A histidine on a strand of the target, a carboxypeptidase family protein from Comamonadaceae, lies at the center of the site for this 66-residue minibinder.

Target sequence: MTTLTSSIARRTARPLAVALLLGMGALMGVAHADTLPPVRTAPTGVEYISGGVGSDEAHAMQQAATRWPASFEFAVKDGAKADFAANVHVTVQDARTGATVLRNVRADGPFMAAKLAPGVYRVTASLDGKALQRQIDVGAKGPAHAVFMWPAGTDMAG

Starting binder: MYINFTFERDGKQLYYVVVEVKNPEKGEYIVELIDSGPKLEIKAKSTLEAALKVLEWAERNGLRQV

The predicted pose of the binder on its target:
Amino acid sequence: MTTLTSSIARRTARPLAVALLLGMGALMGVAHADTLPPVRTAPTGVEYISGGVGSDEAHAMQQAATRWPASFEFAVKDGAKADFAANVHVTVQDARTGATVLRNVRADGPFMAAKLAPGVYRVTASLDGKALQRQIDVGAKGPAHAVFMWPAGTDMAG
Amino acid sequence: MYINFTFERDGKQLYYVVVEVKNPEKGEYIVELIDSGPKLEIKAKSTLEAALKVLEWAERNGLRQV
């Protein structure tokens, strides 16, 4: 006596309409890949990108921050909000050795990402002669990010 | 991705704060004090909004961004 006939009858009724919805998602990724800034190489050999001017490039840089070892974001406070800042100069030093791995690199927009080797770094960002410093731990838990936010009015002097 | 902050209290002690970005589309961010402290969940739609909320929290707790 065979029992094969009872298990098939319970899974007959899902319509074809679900399959049509999956085709729309394939187009979303291409736009972001086309808008990344060009990769540059510092004299130390560290590769970096900087940009984020306009919404597409900003989105691409935010996505890069989830994949690149280190990334930075620059803004000035504006009441309860903040505005993106440009013309920030970035210096990155190995916190253990003091070695400079990026020296006074000008950001091409409010975002920067860099291929830093694993380690702890002091990142100094200067806007109109006002410096902020952050310690970041690259590689300990995943991609490291820092947001540099200057007080209101910092970029007005320039 | 982990957003790193450096604060000071009274000009003497440095505090390092890390925010883990869990799912930015759902606004899931977790604040963790490196030197020991509670884990807090913040709602934010971007790294910039998350940073603003952390800075506001730091100010309420007597921490200044260095």

That histidine is H145. The binder's first strand pairs with its backbone, the binder's helix rests against target A82, F84, V147 and M149, and the binder's tail reaches target R134. Nothing here is measured in a lab: structures and outcomes alike are computer predictions. Each step alters the baseline, the best design so far, and is judged against it. Substitutions are always in the binder.

What does I30L do in the third strand, where the isoleucine has no steady contact with the target?

Result: A large predicted gain, and I30L enters the baseline. The leucine also stays off the target, but binder I3, Q65 and V66 now meet target V147, L132 and Q133, respectively. Moving the side chain's branch point may adjust the binder's own packing and so improve its fit indirectly.

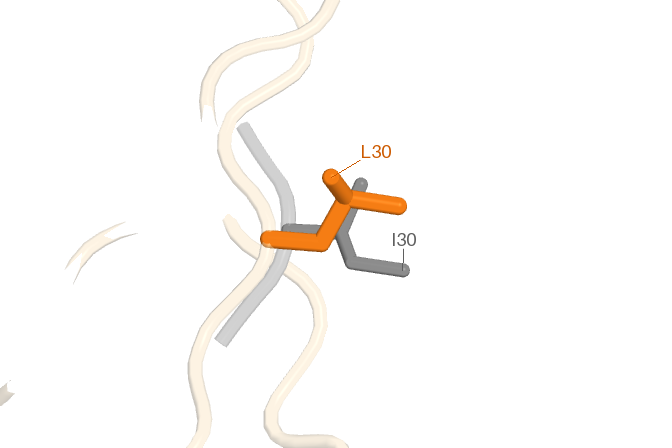
I30L is shown with no target residue near enough to draw; in the close-ups, old side chains are gray, new ones orange and target residues blue. These views use one predicted model apiece and draw its polar contacts as dashes; some don't hold up in repeat predictions, and the text doesn't count them.

Binder L48, in the helix, nestles against target A75, A82, F84 and M149. How does L48M fare?

Result: The predicted loss is large, so leucine stays. Methionine keeps target A82 and F84 but gives up A75 and M149, and binder T6 loses its hydrogen bond to the backbone of target Q135. A branched leucine probably fills this hydrophobic patch better than a slender, flexible chain.

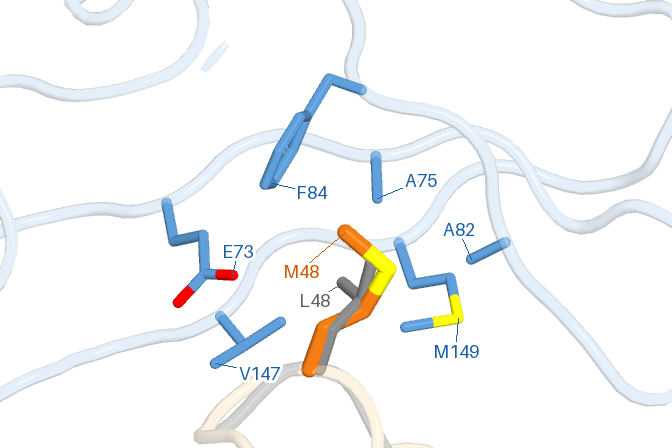
L48M is shown with target E73, A75, A82, F84, V147 and M149.

In the first strand, binder N4 touches target I136 and hydrogen-bonds to the H145 backbone through both its main chain and its side chain. What follows from N4F?

Result: This step brings a predicted gain and is carried forward. The binder shifts, keeping the backbone pairing, and the ring lies against target I136, D137 and A144. That broader packing seems to outweigh the lost side-chain hydrogen bond.

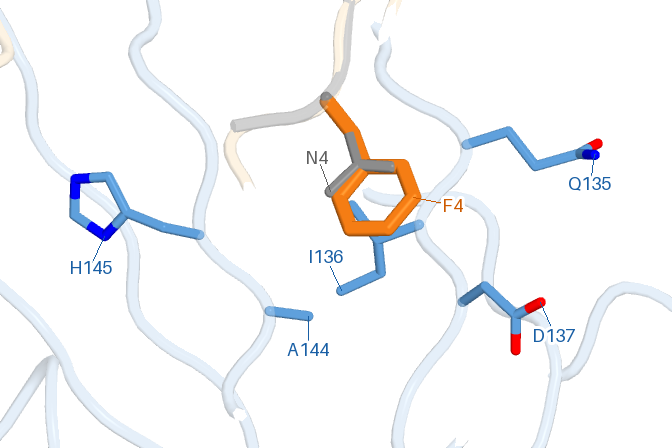
N4F appears beside target I136, D137, A144 and H145, with the old binder laid onto the new pose.

What about A50V, at a helix position with no lasting target contact?

Result: The prediction is about level, and alanine is kept. Valine does not engage the target either. As the binder shifts, its L48 trades target A82 and M149 for E73 at no evident net cost.

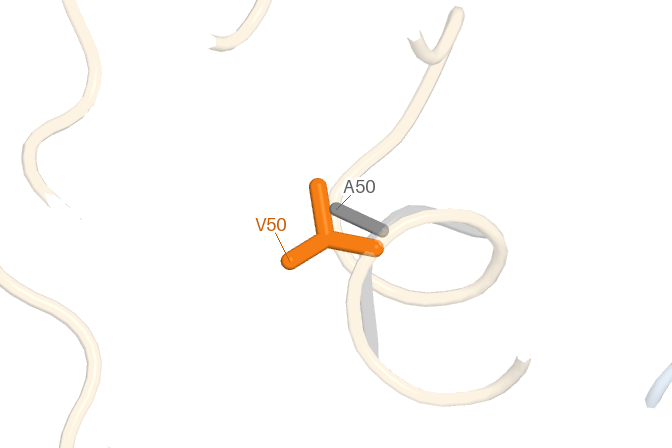
A50V is shown with the old binder laid onto the new pose and no target residue in drawing range.

Binder L40, in the fourth strand, has no regular partner on the target. What comes of L40Q?

Result: No clear change is predicted, so the baseline stands. Glutamine finds no partner either, while the pose moves and binder L48 slips off target A75.

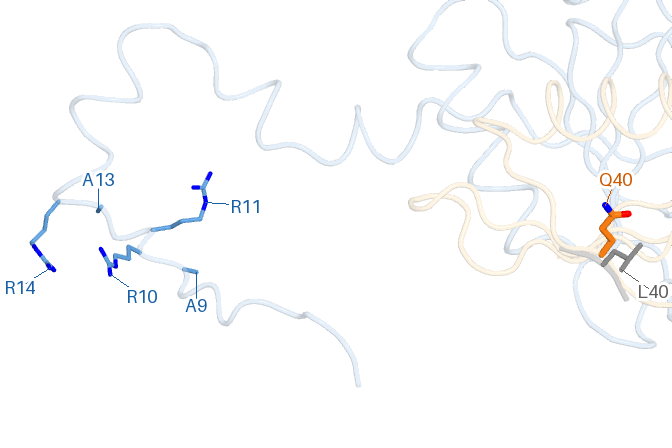
L40Q is drawn with target A9, R10, R11, A13 and R14.

How does the design respond to K53I, which replaces a helix lysine that makes no consistent target contact?

Result: It is predicted to do about as well, and lysine remains. The pose shifts, but isoleucine gains no steady contact, suggesting that the charge here matters little to the interface.

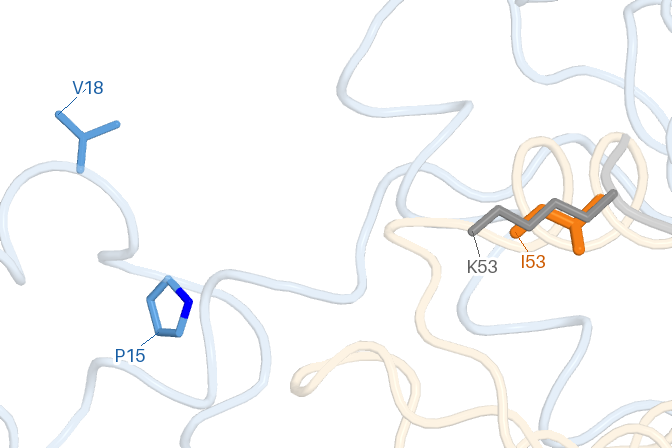
K53I appears with target P15 and V18.

Back in the fourth strand, where L40 has no firm target contact, what does L40N do?

Result: The prediction holds steady, and the substitution is set aside. The binder moves without asparagine engaging the target. Both amides are tolerated here, and neither helps.

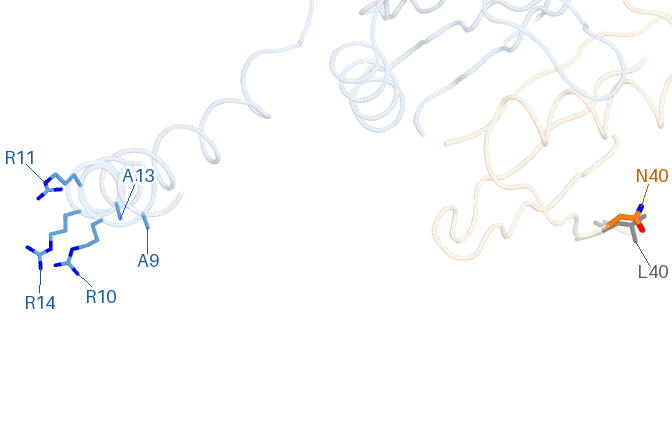
L40N is shown with target A9, R10, R11, A13 and R14.

Neither binder R9, in the first strand, nor I42, in the fourth, steadily touches the target. What happens with R9H and I42A together?

Result: The pair gives a predicted loss and is dropped. Neither new residue engages the target. In a shifted pose, binder P24 gains target T66, but binder M1, L52 and Q65 lose target P143, K77 and L132, respectively. Trimming the isoleucine might loosen the binder's fold, though the two substitutions cannot be judged apart.

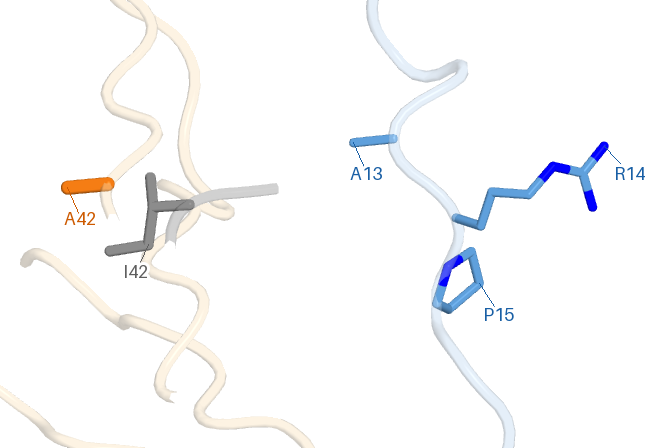
I42A is drawn with target A13, R14 and P15.

On the helix, binder L52 leans on target K77, K81, A82 and M149. What is the effect of L52Y?

Result: Neither a gain nor a loss is predicted, and leucine stays. Tyrosine exchanges target A82 for A80 and hydrogen-bonds to the G79 backbone, while the shifted binder forms a salt bridge from its E59 to target K77. New polar bonds need not improve a design, perhaps because they replace bonds to water.

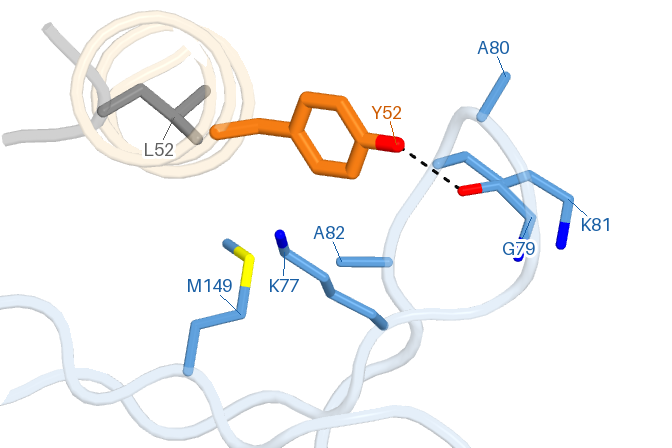
L52Y is shown among target K77, G79, A80, K81, A82 and M149.

Binder F4 covers target I136, D137 and A144 and pairs with H145, while binder T47, in the helix, hydrogen-bonds to target E73. How do F4K and T47Q fare together?

Result: A large predicted loss, and both are discarded. The binder can no longer be placed reliably, so its new contacts are unknown. Putting a charge where the ring was could be responsible, as could lengthening the partner of target E73, or both.

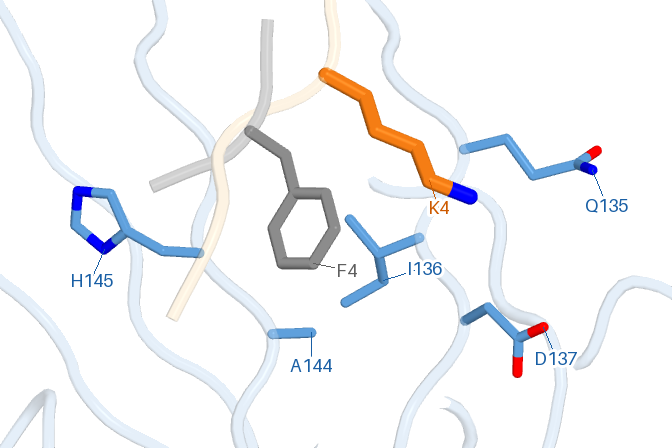
F4K appears with target Q135, I136, D137, A144 and H145.

What does F4I do alone, putting a different hydrophobic side chain in place of the ring on target I136, D137 and A144?

Result: Phenylalanine keeps its place, as the predicted loss is large. In a shifted pose, isoleucine retains target A144 and the H145 pairing but misses I136 and D137, and binder T6 and Y16 let go of target Q135. Greasiness alone seems insufficient: the position appears to need a shape that reaches target I136, as even asparagine does.

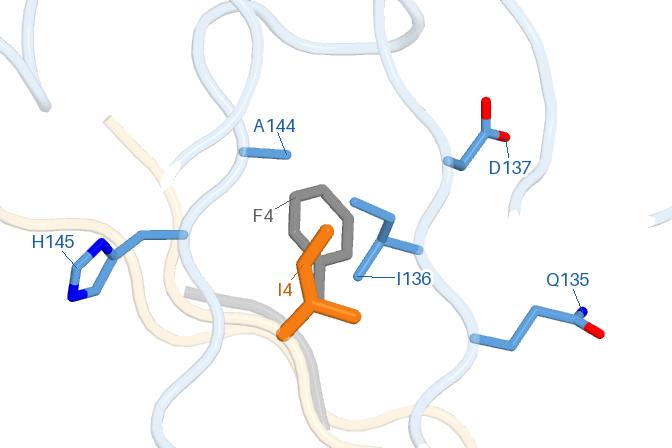
F4I is shown near target I136, D137, A144 and H145, with the old binder laid onto the new pose.

The binder's first residue, M1, sits in a loop against target A65, P143 and H145. What comes of M1Y?

Result: The substitution produces a predicted loss and is not kept. Tyrosine holds those contacts and adds target T66, but the binder shifts, its Y2 leaving target G142 and its L48 trading target A82 and M149 for E73. The bulky ring may nudge the binder out of place, although the same L48 trade is harmless with A50V, so the cause is uncertain.

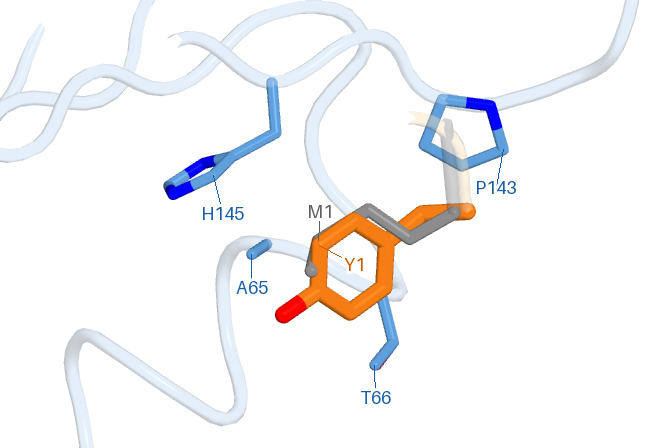
M1Y is drawn with target A65, T66, P143 and H145.

And E41Y, at a fourth-strand glutamate with no stable target contact?

Result: The predicted outcome is much the same, leaving the baseline as it is. The pose moves, but the ring finds no steady hold on the target.

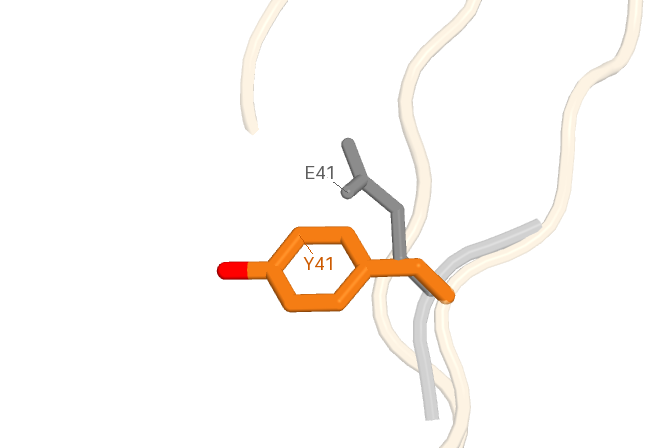
E41Y is shown with no target residue close enough to draw.

Binder N61, late in the helix, has no persistent contact with the target. What does N61D do?

Result: This step is neutral in the prediction, and asparagine is retained. The new charge finds no target partner. Binder L48 loses target A75 as the pose shifts, so that contact alone seems dispensable.

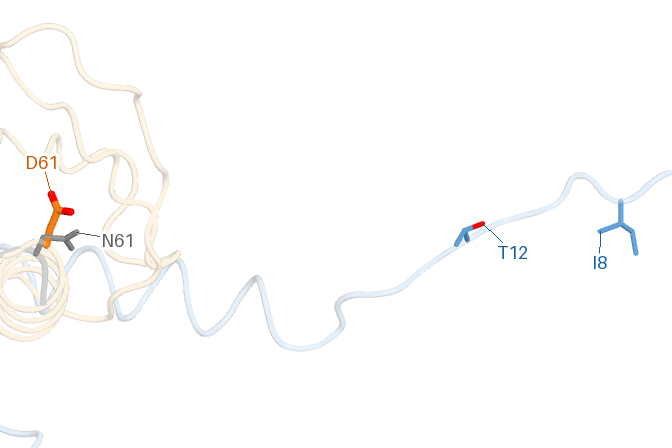
N61D appears with target I8 and T12.

In the binder's tail, Q65 touches target L132 and hydrogen-bonds to target R134 and the backbone of M149. How does Q65M fare?

Result: A loss is predicted, so glutamine remains. Methionine merely rests against target R134. The binder shifts, its L55 gaining target K77, its T6 and Y16 losing target Q135, and its L48 losing target M149. The amide probably ties two parts of the site together with hydrogen bonds that methionine cannot replace.

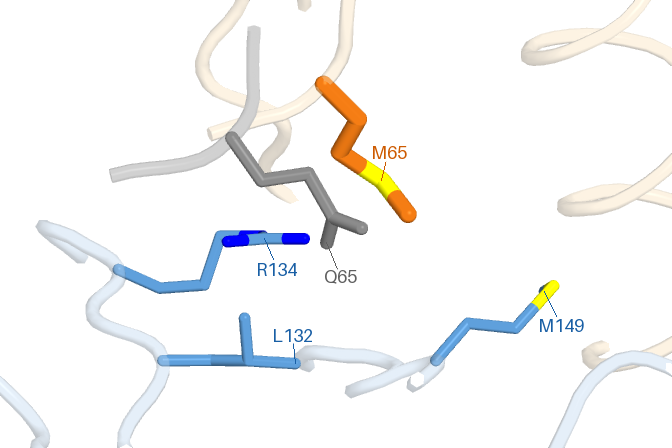
Q65M is shown with target L132, R134 and M149.

Binder L40 has no steady target contact, and binder K45, in the loop before the helix, only grazes target L21. What follows from L40F with K45Q?

Result: Together they give a predicted gain, and both join the baseline. Neither new side chain holds the target steadily, but the pose shifts and binder V66 forms a backbone hydrogen bond with target Q133. The benefit looks indirect and cannot be assigned to either substitution alone.

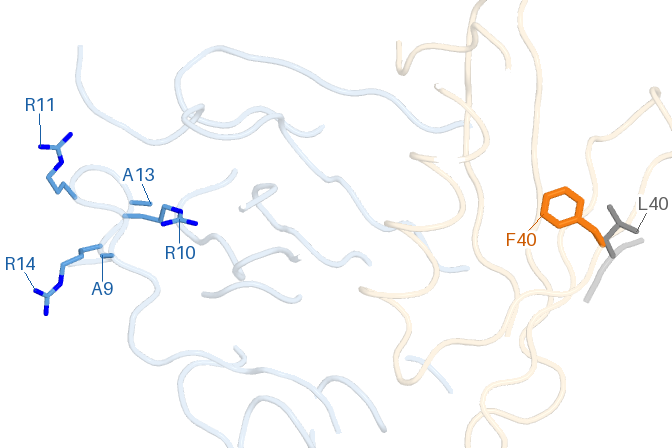
L40F is drawn with target A9, R10, R11, A13 and R14.

In the first strand, binder Y2 lies against target K141 and G142 and pairs with the backbones of P143 and H145. What is the effect of Y2N?

Result: The prediction hardly moves, and tyrosine stays. Asparagine preserves the pairing and replaces the ring's packing with a hydrogen bond to the backbone of target K141. The main chain seems to do most of the work here.

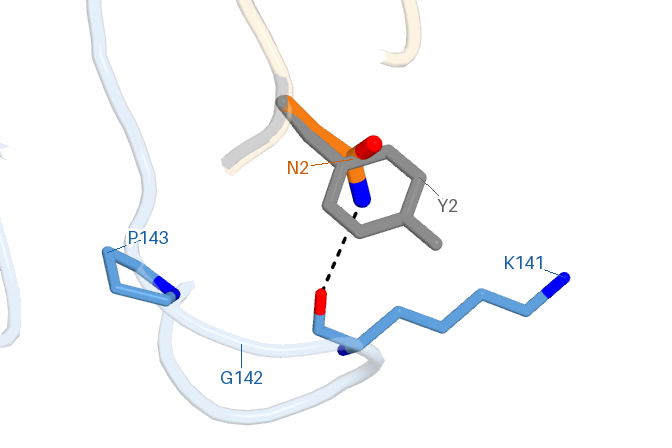
Y2N is shown with target K141, G142 and P143.

What if Y2N, removing the ring from target K141 and G142, is combined with V66A, at the terminal valine that touches target Q133 and bonds to its backbone?

Result: The pair is predicted to be about even with the baseline and is not adopted. Binder N2 still pairs with target P143 and H145, while binder A66 only brushes target A131, L132 and Q133. The backbone bond to Q133 goes without clear cost, so it is unlikely to explain the gain from L40F with K45Q by itself.

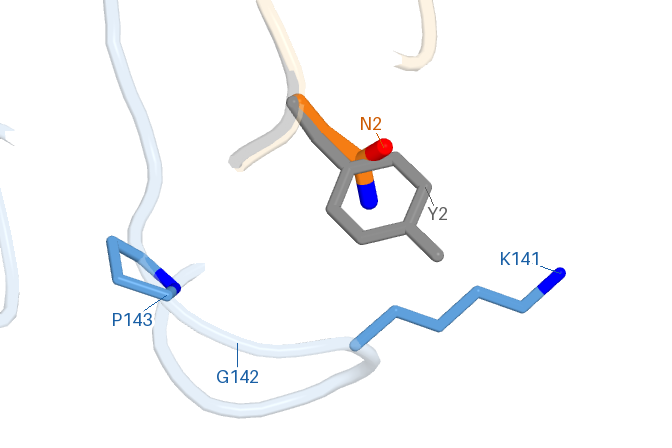
Y2N, from the step pairing it with V66A, appears with target K141, G142 and P143.

The best design overall carries I30L, N4F, L40F and K45Q, a large predicted gain over the start, with a confidently modelled interface.

Final binder: MYIFFTFERDGKQLYYVVVEVKNPEKGEYLVELIDSGPKFEIKAQSTLEAALKVLEWAERNGLRQV

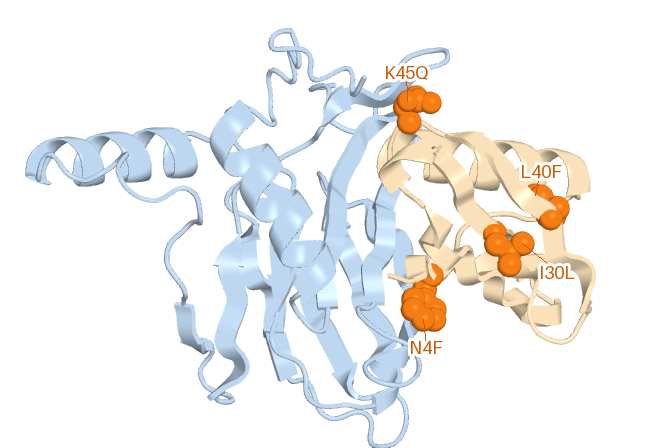
The whole final complex is shown with the target pale blue, the binder pale orange and the side chains that differ from the start as orange spheres.

What does this target want from a binder? The predictions favor a first strand paired with the backbone of target P143 and H145. Binder position 2 accepts tyrosine or asparagine, but position 4 does best with phenylalanine spread over target I136, D137 and A144. On the helix, they favor leucine at 48 against target A82, F84 and M149, with leucine or tyrosine at 52. In the tail, they favor glutamine at 65, bonding to target R134 and the M149 backbone. Away from the direct contacts, leucine at 30 and the pairing of phenylalanine at 40 with glutamine at 45 are worth keeping.

They argue against isoleucine at binder position 4, methionine at 48 or 65 and tyrosine at 1, as well as F4K with T47Q and R9H with I42A.